# Reading a nanobody's interface with a lipocalin-like protein

Our target was a lipocalin-like domain-containing protein from Actinomycetes.

Target sequence: MRTELNRRSLLSRGGTLAPLVGLGLLGGATAATADTGDTAENRLGSPLLGTWAVKVTFDIPNRPGEDGLFAFTADRICLGTTTGAGHLSLGSWRPTTQGFEFTFRHFMYADDDGTYTGEVRVQQSGRFTSATTWTASGTGTAFDTQGNQVAVVQSATAGTRY

Starting nanobody, numbered sequentially along the chain: QLQLQESGPGLVKPSETLSLTCTVSGGSVSHYSYFWGWIRQPPGKGLEWIGHIHFIANTKYNPSLENRVTISVDTSKNQFSLKLSSVTAADTAVYYCARAKVVSADVTASSFDYRGQGTLVTVSS

The predicted pose of the binder on its target:
């Protein structure tokens, strides 16, 4: 009995999507979701997969940029850290018709005593500029421990594969 | 060890602009977890919050002063500043630069956990 067919269609060799066919697992990829660019083929074949050295700039006069290390997985996971944040950011990514998008969050801690002071949420929309480079832009938003927004900045990220 | 030091003229003429700079050492104005702000204490009165800035240059000001106040940050020098325009004798006070943790977006004079020694600014002809 396959009451959870949509969850188990990825794993079982003996499973049947339609009763007699290994569905070929292509049905989901050929759905009309291609209008968003977020398809299994675009995700699994994305040039974004793997690791990137990044430079982050902020739309703030005289604010030094940050260096960072980002990774993107086939399972939609985005990981990162920067010299400014210094701690793990976790989030997700997806392909788009014009390139890709990613979002992530990281916690903020006071550097004198380690007190949790809130979090930052980042959203970026990007495009490839070569097989090994990309640019992205979007926002970084800081929140206090009660979930109130305390600051927002426009930012840009430039990635180089390594 | 964090240190905050105010600098600027101690005497300002009426109708001119009061301008102060805070130099931060032992910490960074760019740190996500902090507001950097200005408070003042007029003679014989309590502390008054003037305003604050987060590292990404978002500001919030005391409504009673917001028409005349600008707070800015210079991350390359690890400094932030206060400009208060059109001063009168009522603006005579000891001015402090200060730091508060971001733990709440609602900031008052008591929210600041670290401040400088203060600098007296007198508004006089």

Every structure and every effect on binding described here came from computation, and none was measured.

## Round 1

We began with N58T and V103N. In CDR2, N58 only grazed target V150, A151 and V152. In CDR3, V103 rested against target T117 and T145, hydrogen-bonding to T145 through its backbone.

The variant ranked worse, so the starting design remained the incumbent. No reliable pose emerged to explain why, though a polar amide may have fitted poorly where valine had sat.

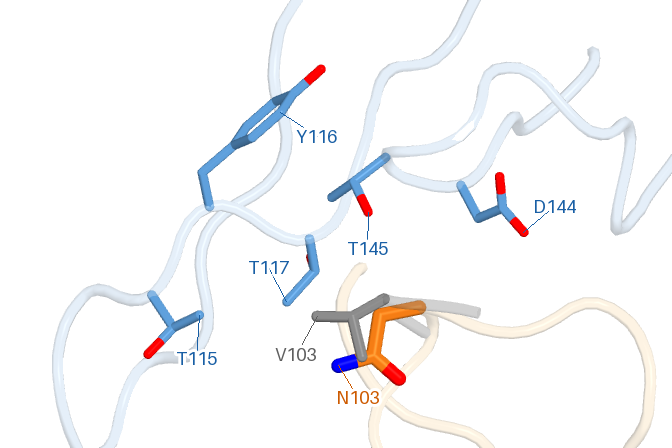
V103N near target T117 and T145, with the old side chain gray, the new one orange and target residues blue. Dashes in these pictures mark polar contacts in a single prediction; the text counts only contacts that most of the models share.

## Round 2

Next came Y32R and A105S. In CDR1, Y32 hydrogen-bonded to target E66 and touched A85 and M108. In CDR3, the backbone of A105 bonded to target D144.

The ranking was about the same, and the incumbent stayed. R32 formed a salt bridge with target E66 and a hydrogen bond to H106, while S105 added a bond to target D144. Repulsion between R32 and target R63 may have offset those gains.

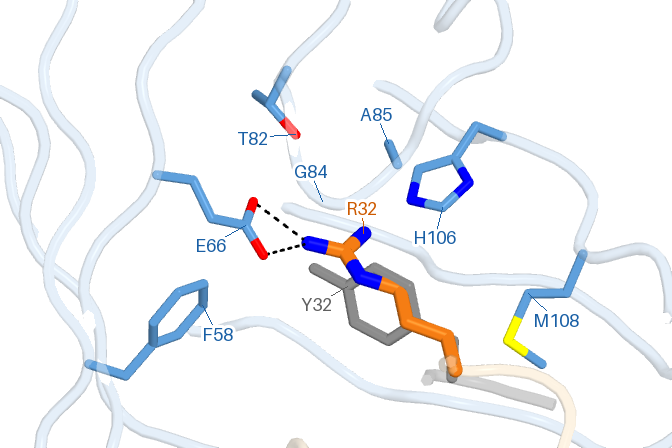
Y32R among target E66, H106 and M108.

## Round 3

This round combined S30F, Y32H and N58F. S30, in CDR1, brushed target R63, Y32 bonded to target E66, and N58 skimmed the strand around target A151.

They ranked worse than the incumbent. F30 lay against target R63 and P64, F58 hardly reached the target, and H32 retained only target M108. Losing the E66 bond plausibly outweighed the added packing.

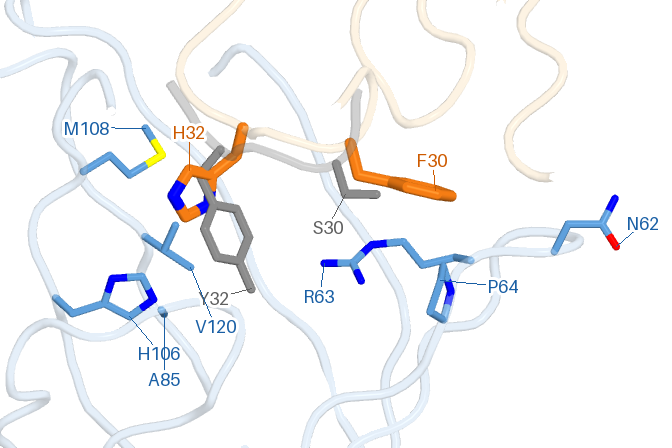
Y32H and S30F with target R63, P64 and M108.

## Round 4

Then came H31S in CDR1 and F55L in CDR2, replacing rings that touched target D111 and R63, respectively.

The result ranked far worse and could not be placed with confidence. Smaller side chains perhaps covered these charged residues less well, but we cannot separate the substitutions.

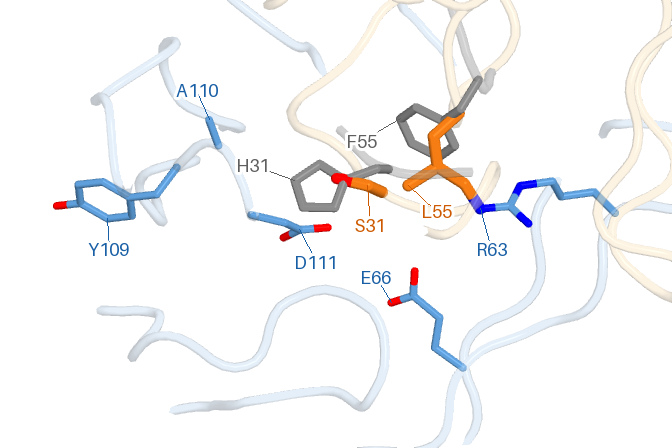
F55L and H31S near target R63 and D111.

## Round 5

Now consider S33I, V103I and A105L. S33 hydrogen-bonded to target T117 and the Y109 backbone, V103 contacted target T117 and T145, and A105 bonded to target D144.

This combination ranked far worse, with no dependable pose. Every substitution added bulk, and S33I removed a bonding hydroxyl, so crowding and lost hydrogen bonds were both candidates.

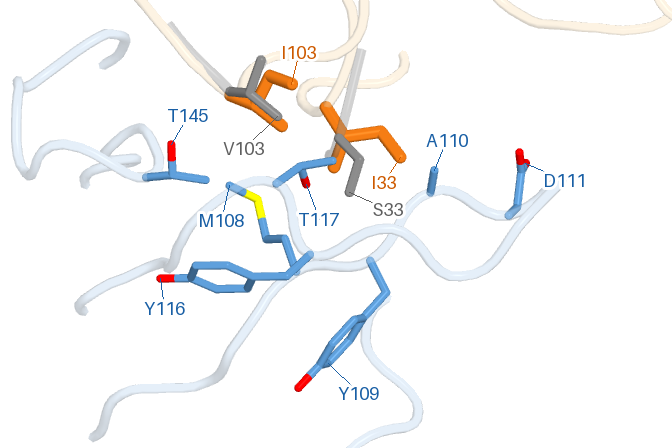
V103I and S33I around target Y109, T117 and T145.

## Round 6

F35W, K101M and A105K arrived together. F35 touched target V150, and A105 bonded to target D144. K101 stretched across target A110, T115 and T117 and formed salt bridges with target D112 and D113.

Against the incumbent, they ranked far worse. The pose was uncertain, but neutral methionine cannot form salt bridges, which suggested one cost.

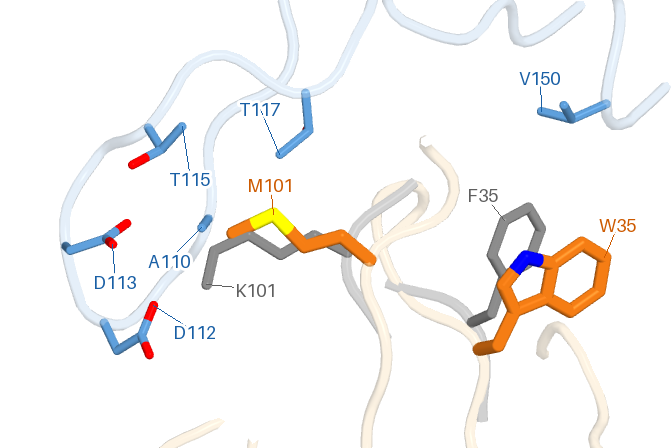
K101M and F35W with target D112, D113 and V150.

## Round 7

Y32R and N58F returned, alongside Y34V. Y32 bonded to target E66, and N58 made only glancing contacts. Y34 leaned on target A110 and hydrogen-bonded to D111 and D112.

The design ranked far worse and lacked a trustworthy pose. The other substitutions had appeared in milder outcomes, so suspicion fell on Y34V, which removed a ring and a hydroxyl, although it was not tested alone.

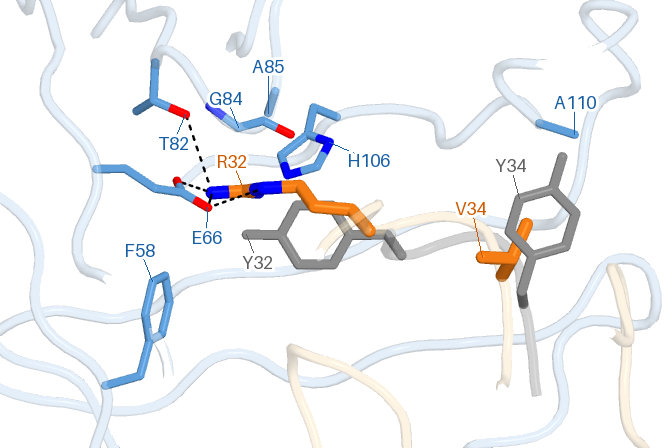
Y32R and Y34V with target E66, H106 and A110.

## Round 8

Here the substitutions were Y32V, S33G and I56V. Y32 bonded to target E66, and S33 to target Y109 and T117. In CDR2, I56 nestled among target I60, A151, V152 and V153.

They ranked far worse. No convincing complex was predicted, but shortening all these side chains probably sacrificed both hydrogen bonds and packing.

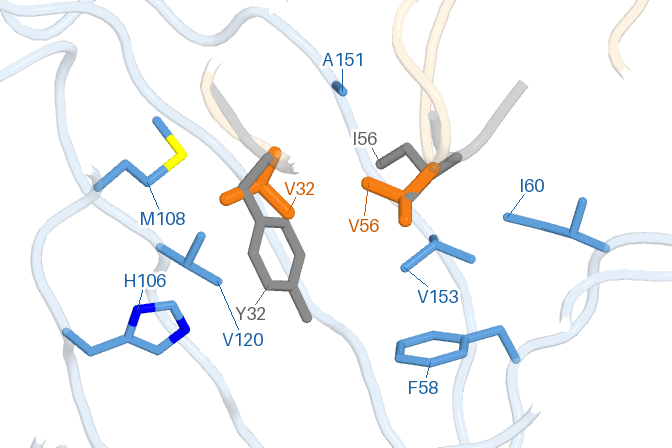
I56V and Y32V, laid onto the earlier design's pose, near target I60, M108 and V153.

## Round 9

Next were S30T, F35Y and I56S. S30 brushed target R63, F35 touched target V150, and I56 occupied the nonpolar patch around target I60 and V153.

This variant ranked better and became the incumbent, carrying all three substitutions forward. T30 touched target R63 and bonded to it through its own backbone. S56 bonded to the backbone of target V150, which Y35 only grazed.

Notice the neighbors, too. Y32 gained target R63 and V153, F55 moved from target R63 to V153, and A105 lost its bond to target D144. The benefit may have come from this resettling as a whole.

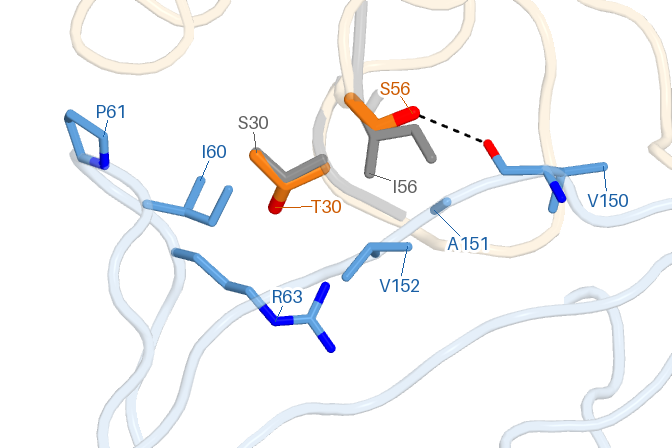
I56S and S30T near target R63, V150 and A151, with the old binder laid onto the new pose.

## Round 10

The nanobody then received H54F and D113K. In CDR2, H54 by now scarcely reached target V150 and A151. The binder's own D113, in CDR3, sat near the similarly negative target D112.

The pair ranked far better, and both were kept in the new incumbent. F54 settled against target A142, V150 and A151, K113 made no lasting contact, and Y32 bonded to target E66. Better nonpolar packing and relief of charge repulsion were both plausible, and we cannot divide the credit.

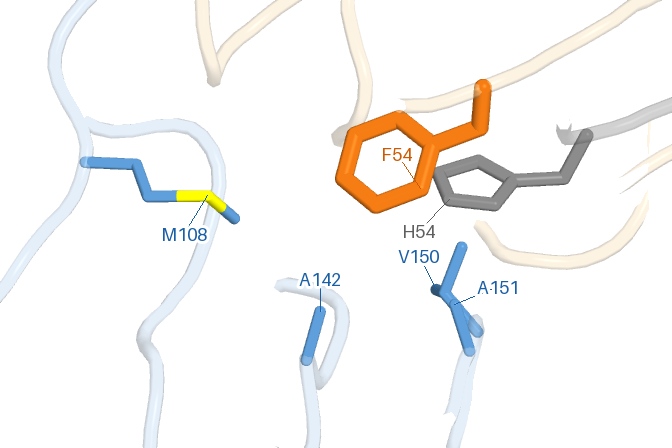
H54F beside target A142, V150 and A151.

## Round 11

S56F and V103L followed. In this incumbent, S56 hydrogen-bonded to target R63, while V103 still rested on target T117 and T145.

The variant ranked far worse. F56 touched target R63 without the hydrogen bond. L103 kept its backbone bond to target T145 but lost its packing there, and Y35 slipped off target V150. Any of these losses could have contributed.

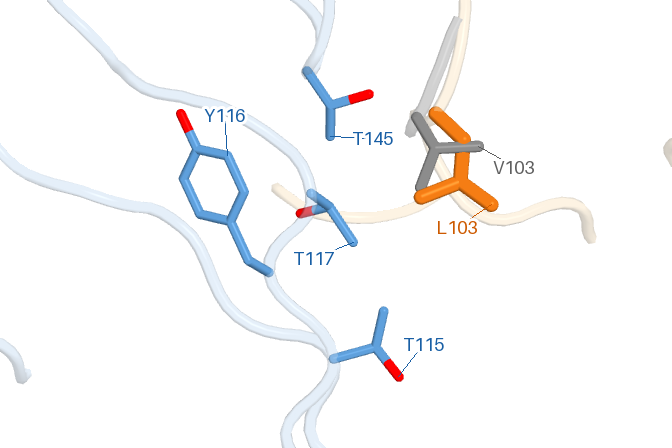
V103L beside target T117 and T145.

## Round 12

Now take S56W and N58D. S56 bonded to target R63, and N58 had come to lie against target A151.

These ranked far worse than the incumbent. W56 made broad contact, including target F58, V120, A142 and V153, but F55 lost target F58 and V153, and A57 lost target I60. The binder's D58 found no stable partner. Tryptophan seemed to have gained its contacts at its neighbors' expense.

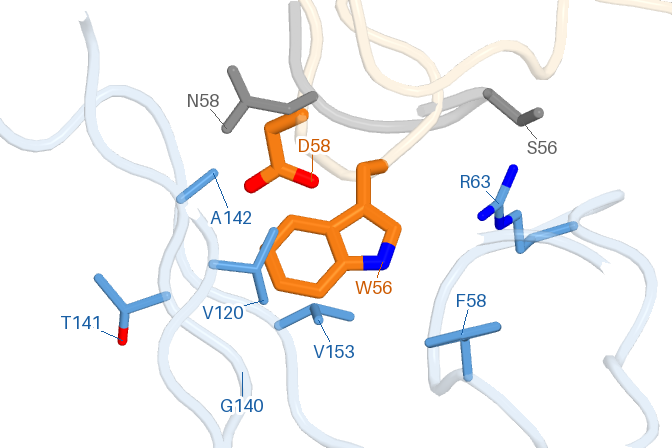
S56W and N58D near target F58, R63 and V153, with the old binder laid onto the new pose.

## Round 13

Back in CDR1, we had H31L and S33N. H31 touched target A110 and D111. S33 bonded to target T117 and the backbones of Y109 and A110.

Together they ranked far worse. L31 merely skimmed target D111, and N33 kept only the Y109 bond among serine's hydrogen bonds. Y34 and K101 gained bonds elsewhere, apparently too little to compensate.

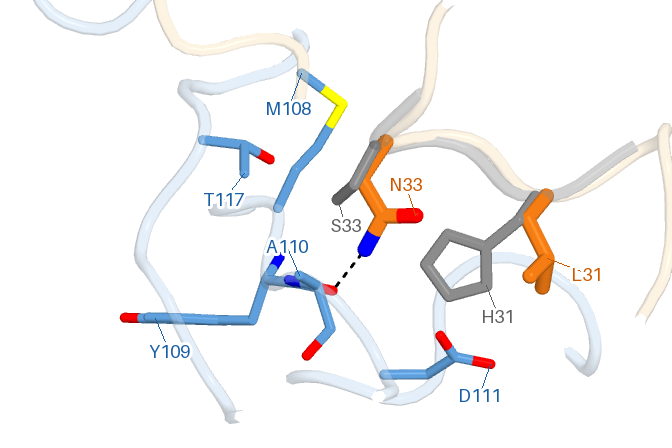
S33N and H31L with target Y109, A110, D111 and T117.

## Round 14

This round brought T30S, F54L and F55L. The T30 backbone bonded to target R63. F54 covered target A142, V150 and A151, while F55 covered target F58, I60, R63 and V153.

The design ranked far worse. S30 preserved the backbone bond, but L54 lost target A142, L55 held only target V153, and S56 lost its bond to target R63. The leucines, though hydrophobic, probably lacked the reach of the rings.

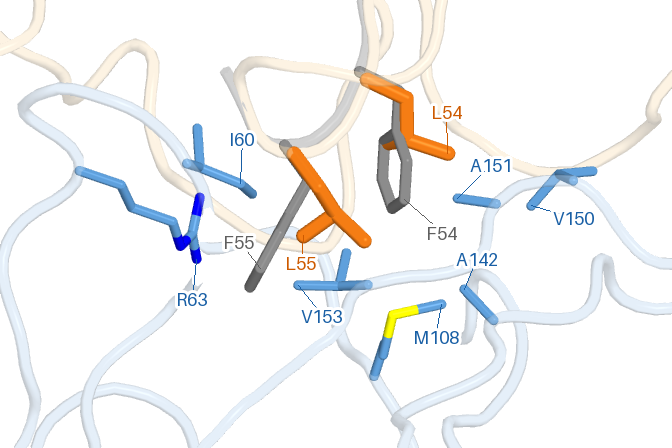
F55L and F54L among target I60, R63, A142 and V153.

## Round 15

Then came Y32D and Y35V. Y32 bonded to target E66 and fitted among G84, A85, H106, M108 and V120. Y35 touched target V150.

This pair ranked far worse. D32 traded all of tyrosine's contacts for a salt bridge with target R63, V35 lost hold of the target, and T30, H31 and F55 shed contacts too. The new charge pair likely could not repay so much packing.

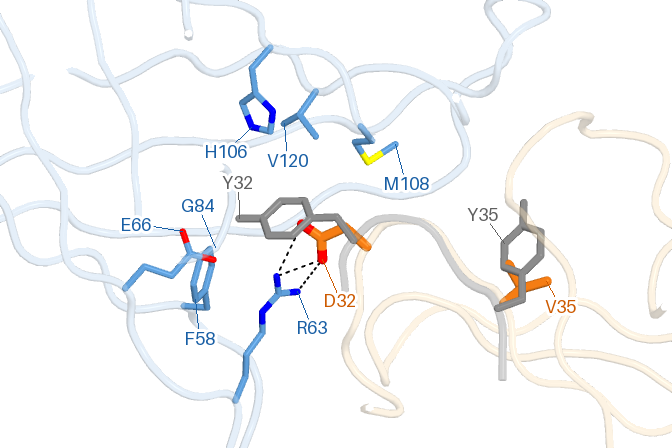
Y32D and Y35V with target R63, E66, H106 and M108.

## What the predictions favored

The best design was the incumbent from round 10. It carried S30T, F35Y, H54F, I56S and D113K, ranked far better than the start, and had a confidently predicted interface.

Final sequence: QLQLQESGPGLVKPSETLSLTCTVSGGSVTHYSYYWGWIRQPPGKGLEWIGHIFFSANTKYNPSLENRVTISVDTSKNQFSLKLSSVTAADTAVYYCARAKVVSADVTASSFKYRGQGTLVTVSS

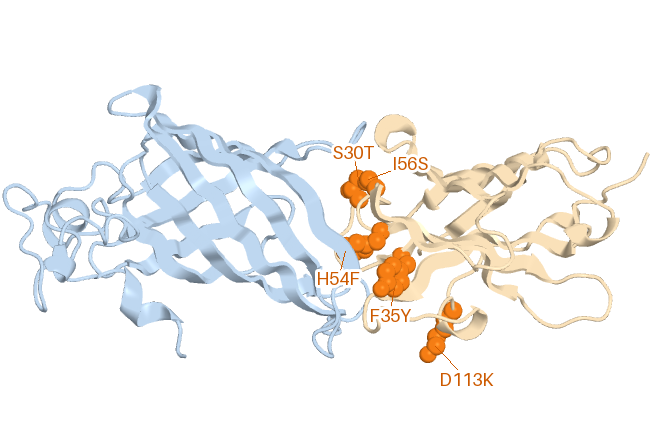
The final complex, with the target pale blue, the binder pale orange and side chains that differ from the start as orange spheres.

So what did this target want? Substitutions always came in groups, so lessons about single positions remain inferences.

In CDR1, the predictions favored side chains that both packed and hydrogen-bonded: Y32 at target E66 and M108, a small S33 at target Y109, A110 and T117, and Y34 at target D111 and D112. Arginine at binder position 32 was tolerated in one pairing. T30, H31 and Y35 added supporting contacts.

In CDR2, they favored aromatic rings at 54 and 55 against the largely nonpolar surface of target F58, I60, A142, V150 and V153, with a small, polar serine at binder position 56.

In CDR3, they favored positive R99 and K101 facing the acidic loop around target D112, no negative charge at binder position 113, and a compact V103 against target T117 and T145.

The changes to avoid, by these predictions, were adding bulk at binder positions 33, 56 or 103, neutralizing K101, and trading the contacting rings of CDR1 and CDR2 for smaller side chains.